# Changing a minibinder against a putative bacterial cation transport regulator

The target was a putative conserved cation transport regulator from bacteria, or possibly one domain of it.

Target sequence: MPYAEIDNLPPPVRAHLPLHALEIYRAAFNHAWTQYAARGPLERERIAHRVAWAAVKHKYEKVGEAWLPRAYD

Starting binder: SEEEVIEKLIEKVKASKSAAEAVDLIKKVVKENNFLLTEDDDDDNYMFLIYSKKDENKRLAFILFDKDKLTQYYSQ

The predicted pose of the binder on its target:
Amino acid sequence: MPYAEIDNLPPPVRAHLPLHALEIYRAAFNHAWTQYAARGPLERERIAHRVAWAAVKHKYEKVGEAWLPRAYD
Amino acid sequence: SEEEVIEKLIEKVKASKSAAEAVDLIKKVVKENNFLLTEDDDDDNYMFLIYSKKDENKRLAFILFDKDKLTQYYSQ
């Protein structure tokens, strides 16, 4: 189901990401959730989480336990 | 209840000494209780989603492993 606020995101996601990355995650998740409405509910959620993580990783990289904004290249 | 089974699973996952041990527990519990499991991974994370077979819209657990530290994260 779509997430109305970043505070609604799963605790594991909220524990790992800084605020702006959480905003990216939520937006990408909700968009993918809508796009994949025709899938069964299990695949719909799996794909939406995969898309959300890909969106975060486009802008952020994991350094140790922290997620930091990527340097532009 | 499905909720009690998941609570016990999460306790055991938290007590696990490795990601491999935790994954074995997850798959065993899913099989023993006829739950539905989806999993996915990327360079940084391994994700497990557990659902009720009685209602596939009922997500029972979200469990996330940090691959670098084998840190375990979960919710009901």

All structures and effects on binding described here were computed, and none has been tested experimentally.

## E39Q, E56P and Y74K

Together, E39Q, E56P and Y74K were expected to reduce affinity, so the starting design remained the current lead. The binder's loop residue Glu56 had rested against the target's Leu42, which proline only grazed. Positions 39 and 74 were marginal contacts before and after. Binder Thr38 gained contact with target Arg46, but Leu49 lost it, and Asp44 left the target's Trp67. No single change could be blamed.

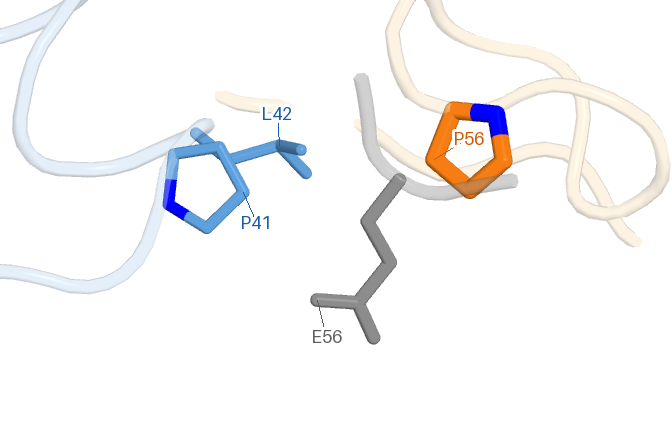
E56P near the target's Pro41 and Leu42, with the old side chain in gray, the new one in orange and target residues in blue. The close-ups each come from a single predicted structure, whose polar contacts are dashed; a bond that most other predictions lack is treated as absent in the text.

## D44Y

Predicted affinity was about the same with D44Y, which was not kept. In a binder loop, Asp44 had formed a salt bridge with the target's Lys57 and lain against Lys62 and Trp67. Tyrosine gave up the charge but touched all three, and binder Gln72 gained contact with target His16. The added packing may have offset the lost salt bridge.

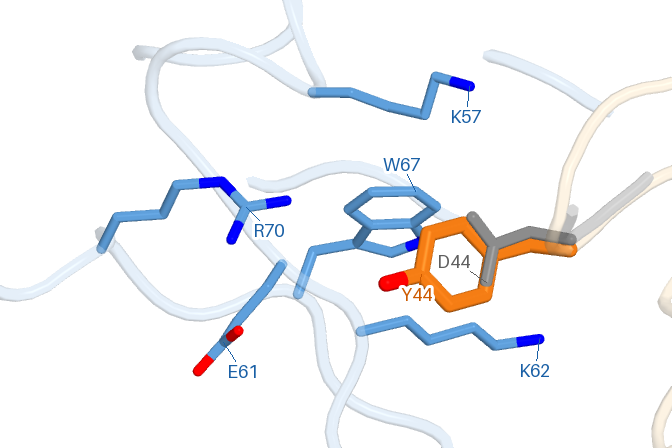
D44Y among the target's Lys57, Glu61, Lys62, Trp67 and Arg70.

## Y73F

Y73F was expected to leave affinity essentially unchanged, and the current lead stood. Tyr73, on the binder's fourth strand, had leaned on the target's Pro12, whereas phenylalanine made no lasting contact. Neither the hydroxyl nor the ring's contact with Pro12 appeared to contribute much.

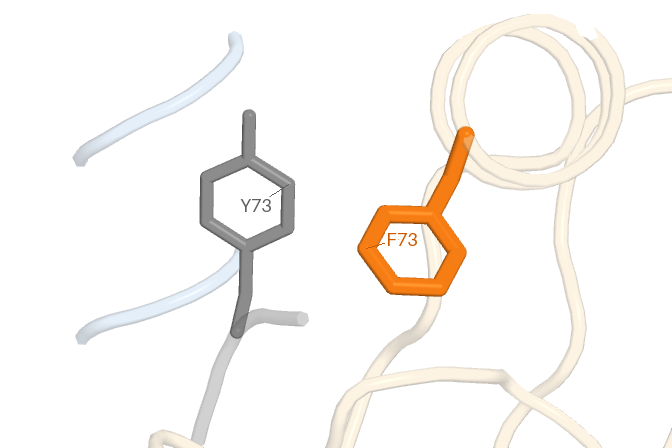
Y73F, with the old binder laid onto the new pose and no target residue close enough to be drawn.

## Y51K

A large reduction in affinity was expected from Y51K. Tyr51, on the binder's second strand, had packed against the target's Leu42 and hydrogen-bonded to Glu45. Lysine still reached Leu42 and made a salt bridge with Glu45, while binder Asp44 lost contact with target Lys62 and a few other contacts shifted. A flexible chain probably could not replace the broad, rigid ring, even with a complementary charge.

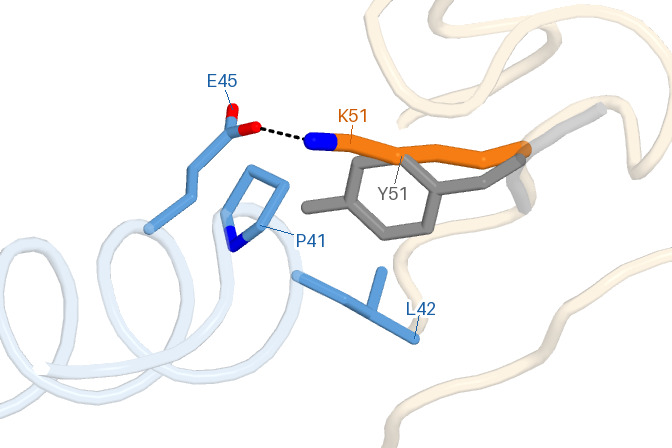
Y51K beside the target's Pro41, Leu42 and Glu45.

## E56L

The E56L variant was expected to bind about as well as the current lead and was set aside. Leucine kept the binder loop's contact with the target's Leu42 and added Pro41. Although it matched those nonpolar neighbors chemically, extra hydrophobic contact here seemed to be worth little.

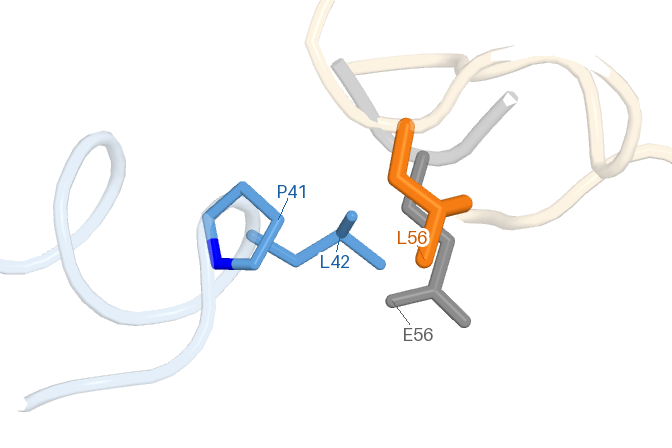
E56L next to the target's Pro41 and Leu42.

## D40E, Y51L and R59Y

Combining D40E, Y51L and R59Y was expected to reduce affinity sharply. In the current lead, binder Asp40 formed salt bridges with the target's Arg46 and Arg50, while Tyr51 and Arg59 both engaged the target's Glu45. The variant could not be placed reliably on the target, so its contacts were unknown. Removing both polar partners of Glu45 while lengthening the acid at position 40 may have disturbed too much at once.

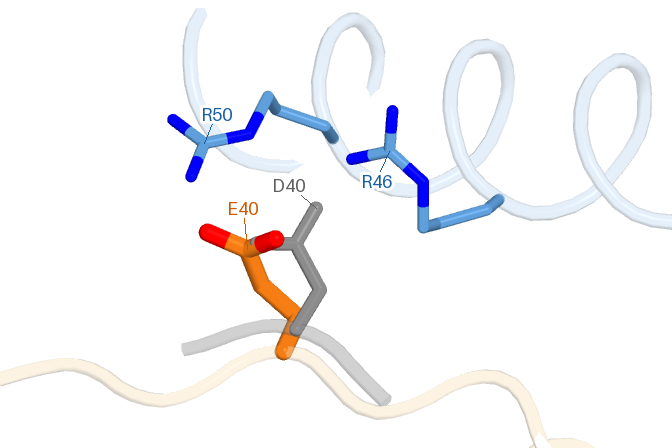
D40E near the target's Arg46 and Arg50, with the variant laid onto the earlier design's pose.

## E56A

With E56A, no real shift in affinity was expected, and the current lead stayed in place. The binder's new alanine only brushed the target's Pro41 and Leu42. Since both alanine and leucine were tolerated, the packing of Glu56 against Leu42 looked dispensable.

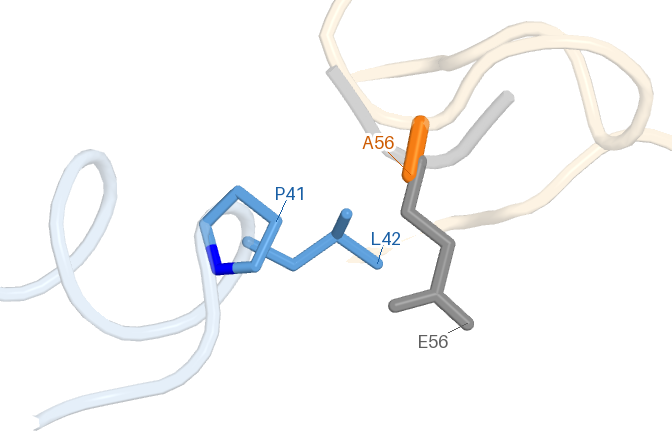
E56A alongside the target's Pro41 and Leu42.

## D44E

D44E was also expected to have little effect on affinity and was not adopted. Glutamate preserved the binder's salt bridge to the target's Lys57 and its contacts with Lys62 and Trp67. The loop apparently had room for an extra methylene group but gained nothing from it.

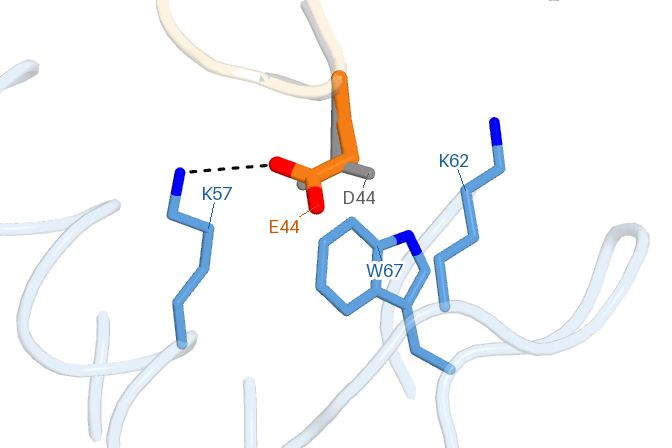
D44E with the target's Lys57, Lys62 and Trp67.

## K69S, Q72V and Y73D

The variant carrying K69S, Q72V and Y73D was expected to enhance affinity and became the current lead, with all three changes carried forward. On the binder's fourth strand, Asp73 kept the tyrosine's contact with the target's Pro12 and added a hydrogen bond to His16. Ser69 gave up the lysine's salt bridge to target Glu65, and position 72 had no stable contact as either glutamine or valine. Binder Thr38 also came against target Arg46.

The bond to His16 was a plausible source of the gain, since a carboxylate is a good partner for a histidine NH, but the changes were not tested separately.

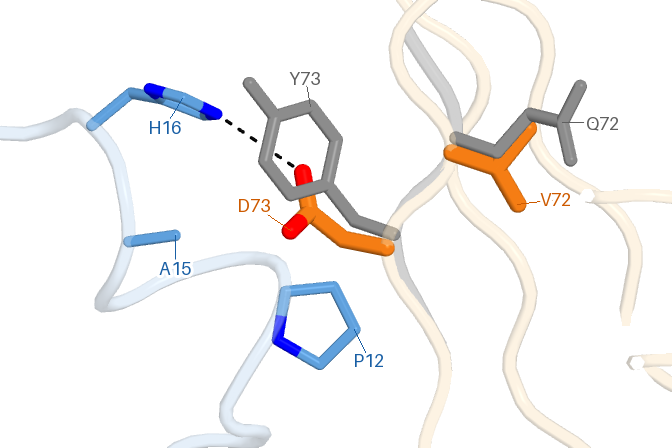
Y73D and Q72V near the target's Pro12, Ala15 and His16.

## F62S

F62S was expected to reduce affinity greatly. From the binder's third strand, Phe62 had nestled among the target's Pro10, Pro12, Val13 and His49, a largely nonpolar patch well suited to an aromatic ring. With serine, the complex had no dependable pose. A small polar side chain probably left the patch uncovered and removed an anchor.

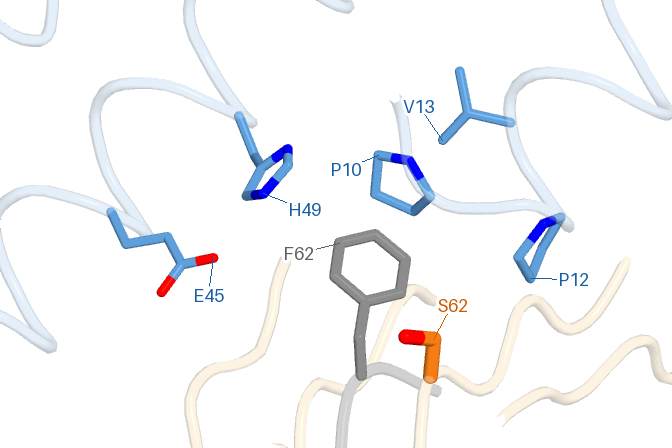
F62S with the target's Pro10, Pro12, Val13, Glu45 and His49.

## L49V

Affinity was expected to hold roughly steady with L49V, which was not retained. Leu49, on the binder's second strand, had touched the target's Glu45, but the shorter valine kept no consistent contact. Binder Met47 also lost contact with target Arg46. Both contacts seemed to be minor.

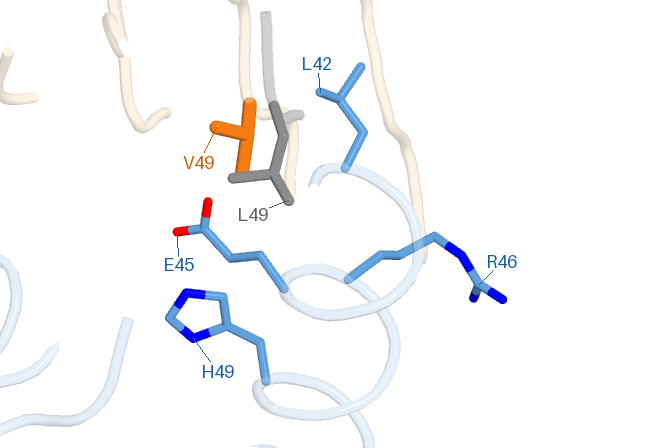
L49V facing the target's Leu42, Glu45, Arg46 and His49.

## F62G

For F62G, the expectation was a steep reduction in affinity. Glycine kept none of the binder ring's contacts with the target's Pro10, Pro12, Val13 and His49. Binder Leu49 now touched His49, evidently without compensating, and Met47 lost target Arg46. Glycine can also destabilize a strand, but the similar result with serine pointed to the missing ring as the shared cause.

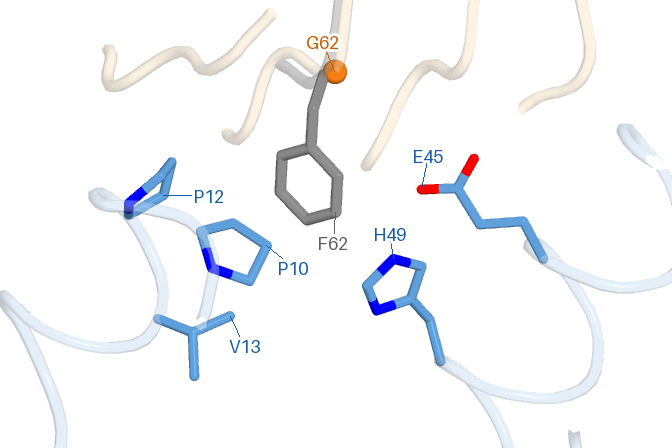
F62G with the target's Pro10, Pro12, Val13, Glu45 and His49.

## E56K

E56K was expected to enhance affinity, and it was carried into the new current lead. The contacts did not explain the gain: binder Glu56 had by now only skimmed the target's Pro41, and lysine only skimmed Leu42. Because leucine and alanine had been neutral in the earlier background, the positive charge may have mattered, perhaps through longer-range attraction to the target's Glu43 and Glu45. No salt bridge from Lys56 was seen, however.

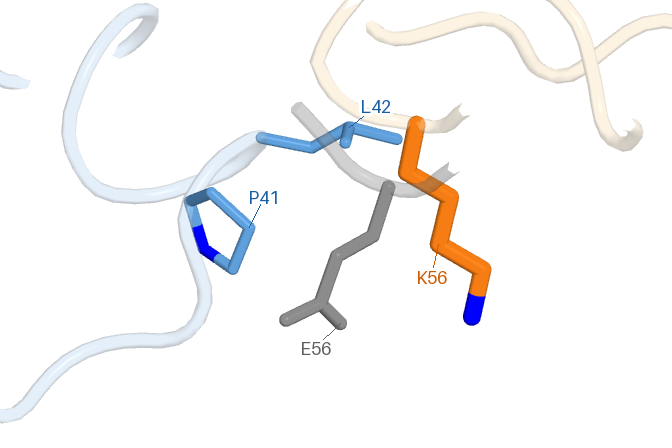
E56K close to the target's Pro41 and Leu42.

## D73L

The D73L change was expected to reduce affinity by a wide margin. The binder's leucine touched both Pro12 and His16 of the target but could not make the aspartate's hydrogen bond to His16. Binder Met47 lost contact with target Arg46 as well. The result suggested that the histidine was better served by a polar partner than by nonpolar packing, and it supported a role for Asp73 in the earlier triple change.

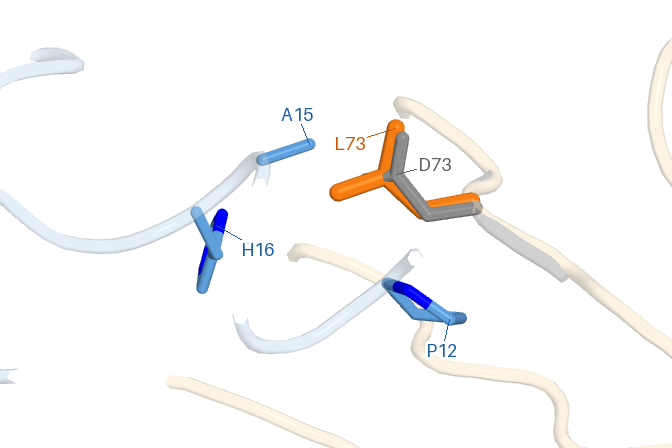
D73L against the target's Pro12, Ala15 and His16.

## D40Q

A reduction in affinity was expected for D40Q. Asp40, on the binder's first strand, had paired with the target's Arg46 and Arg50. Neutral glutamine still touched Arg50 but lost both salt bridges, and binder Met47 parted from Arg46. The two arginines, a helical turn apart, probably needed a negative charge opposite them.

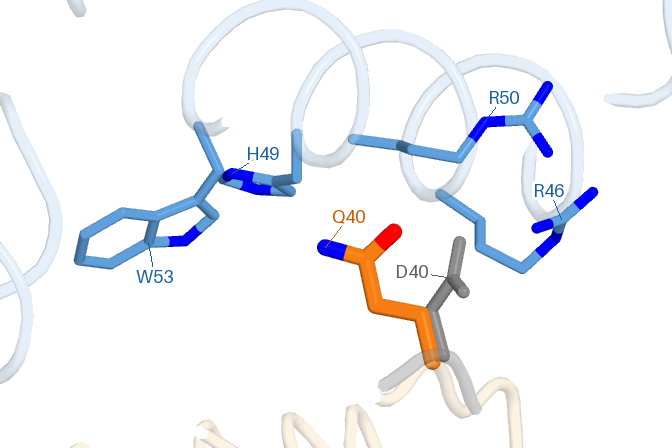
D40Q near the target's Arg46, His49, Arg50 and Trp53.

## N45Q

N45Q was expected to enhance affinity and joined the current lead. In the preceding design, Asn45 on the binder's second strand had made only glancing contact with the target's Trp53 and Trp67. Glutamine settled against Trp53. Its additional methylene group likely gave it the reach to lie on the indole ring while keeping a polar tip.

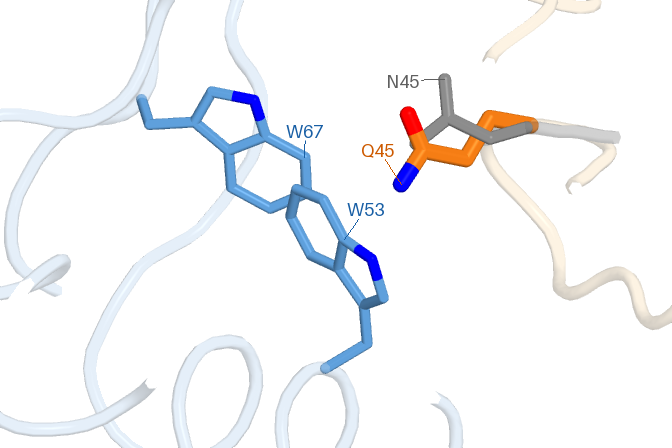
N45Q by the target's Trp53 and Trp67.

## M47Y

M47Y was expected to reduce affinity, and methionine stayed. On the binder's second strand, Met47 had fitted against the target's Arg46 and His49. Tyrosine left both and met Trp53 instead, while binder Leu49 picked up His49 and Asp44 lost target Trp67. A slender, flexible side chain seemed to suit this space better than a rigid ring.

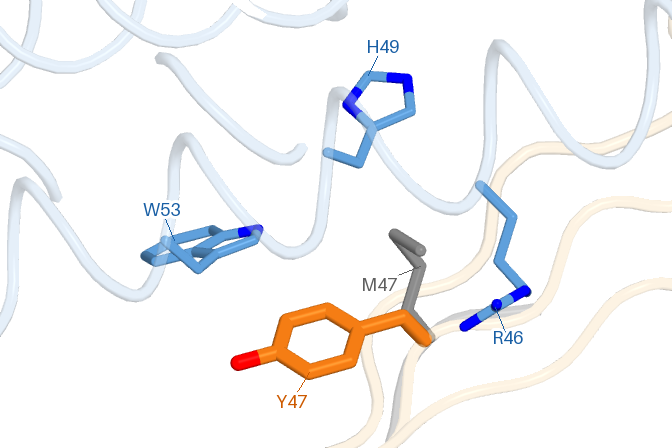
M47Y amid the target's Arg46, His49 and Trp53.

## D40E, D42S and L64F

Taken together, D40E, D42S and L64F were expected to reduce affinity substantially. Binder Glu40 kept a salt bridge with the target's Arg46 but lost the one with Arg50. Ser42 replaced a salt bridge to target Lys57 with a hydrogen bond, and Phe64 added target His16 to the leucine's contacts with Pro12 and Trp53.

Elsewhere, binder Asp68 gained a salt bridge to target Lys62, while Thr71 lost its hydrogen bond to Glu65 and Met47 its contact with Arg46. Weaker charge pairing along the first strand or crowding by the new ring could each have contributed.

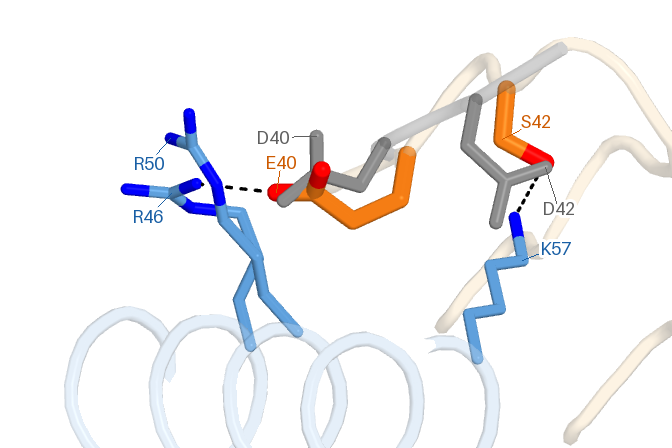
D40E and D42S opposite the target's Arg46, Arg50 and Lys57.

## The resulting design

The best design overall was the N45Q variant, which also carried E56K, K69S, Q72V and Y73D. It was expected to have much higher affinity than the starting binder, and its interface was modeled with confidence.

Final binder: SEEEVIEKLIEKVKASKSAAEAVDLIKKVVKENNFLLTEDDDDDQYMFLIYSKKDKNKRLAFILFDKDSLTVDYSQ

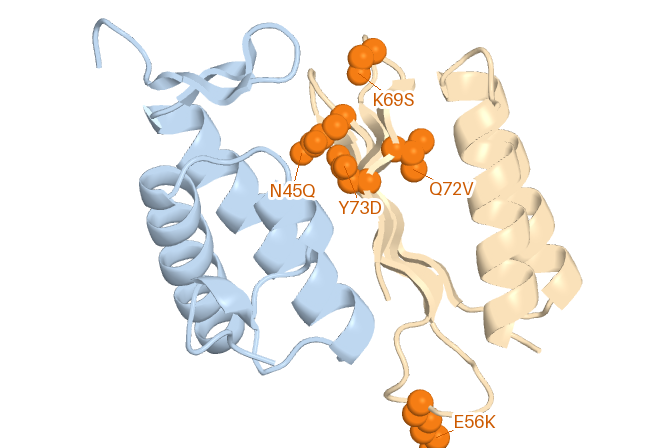
The whole final complex, with the target in pale blue, the binder in pale orange and side chains that differ from the start as orange spheres.

## What the predictions favor for this target

The predictions favored two aromatic anchors on the binder: Phe62 on the target's Pro10, Pro12, Val13 and His49, and Tyr51 against Leu42 with a hydrogen bond to Glu45. Serine or glycine at 62 and lysine at 51 were all heavily disfavored.

Around these anchors, the models favored short acids. Binder Asp40 paired with the target's Arg46 and Arg50, and Asp73 hydrogen-bonded to His16, so glutamine at 40 and leucine at 73 were changes to avoid. Glutamate at 40 appeared only in combinations, both with much weaker predicted binding. The final model also paired binder Asp42 with target Lys57 and Arg59 with Glu45, and placed Leu64 on Pro12 and Trp53, though none of these was tested alone.

Along the binder's second strand, the predictions preferred glutamine to asparagine at 45, against target Trp53, and methionine to tyrosine at 47, against Arg46 and His49. Positions 44 and 49 tolerated the changes tried, and position 56 favored lysine for reasons that remained uncertain. Simply touching more of the target did not reliably improve predicted affinity, and the safer course was to preserve the two rings and give the target's arginines and His16 well-placed acidic partners.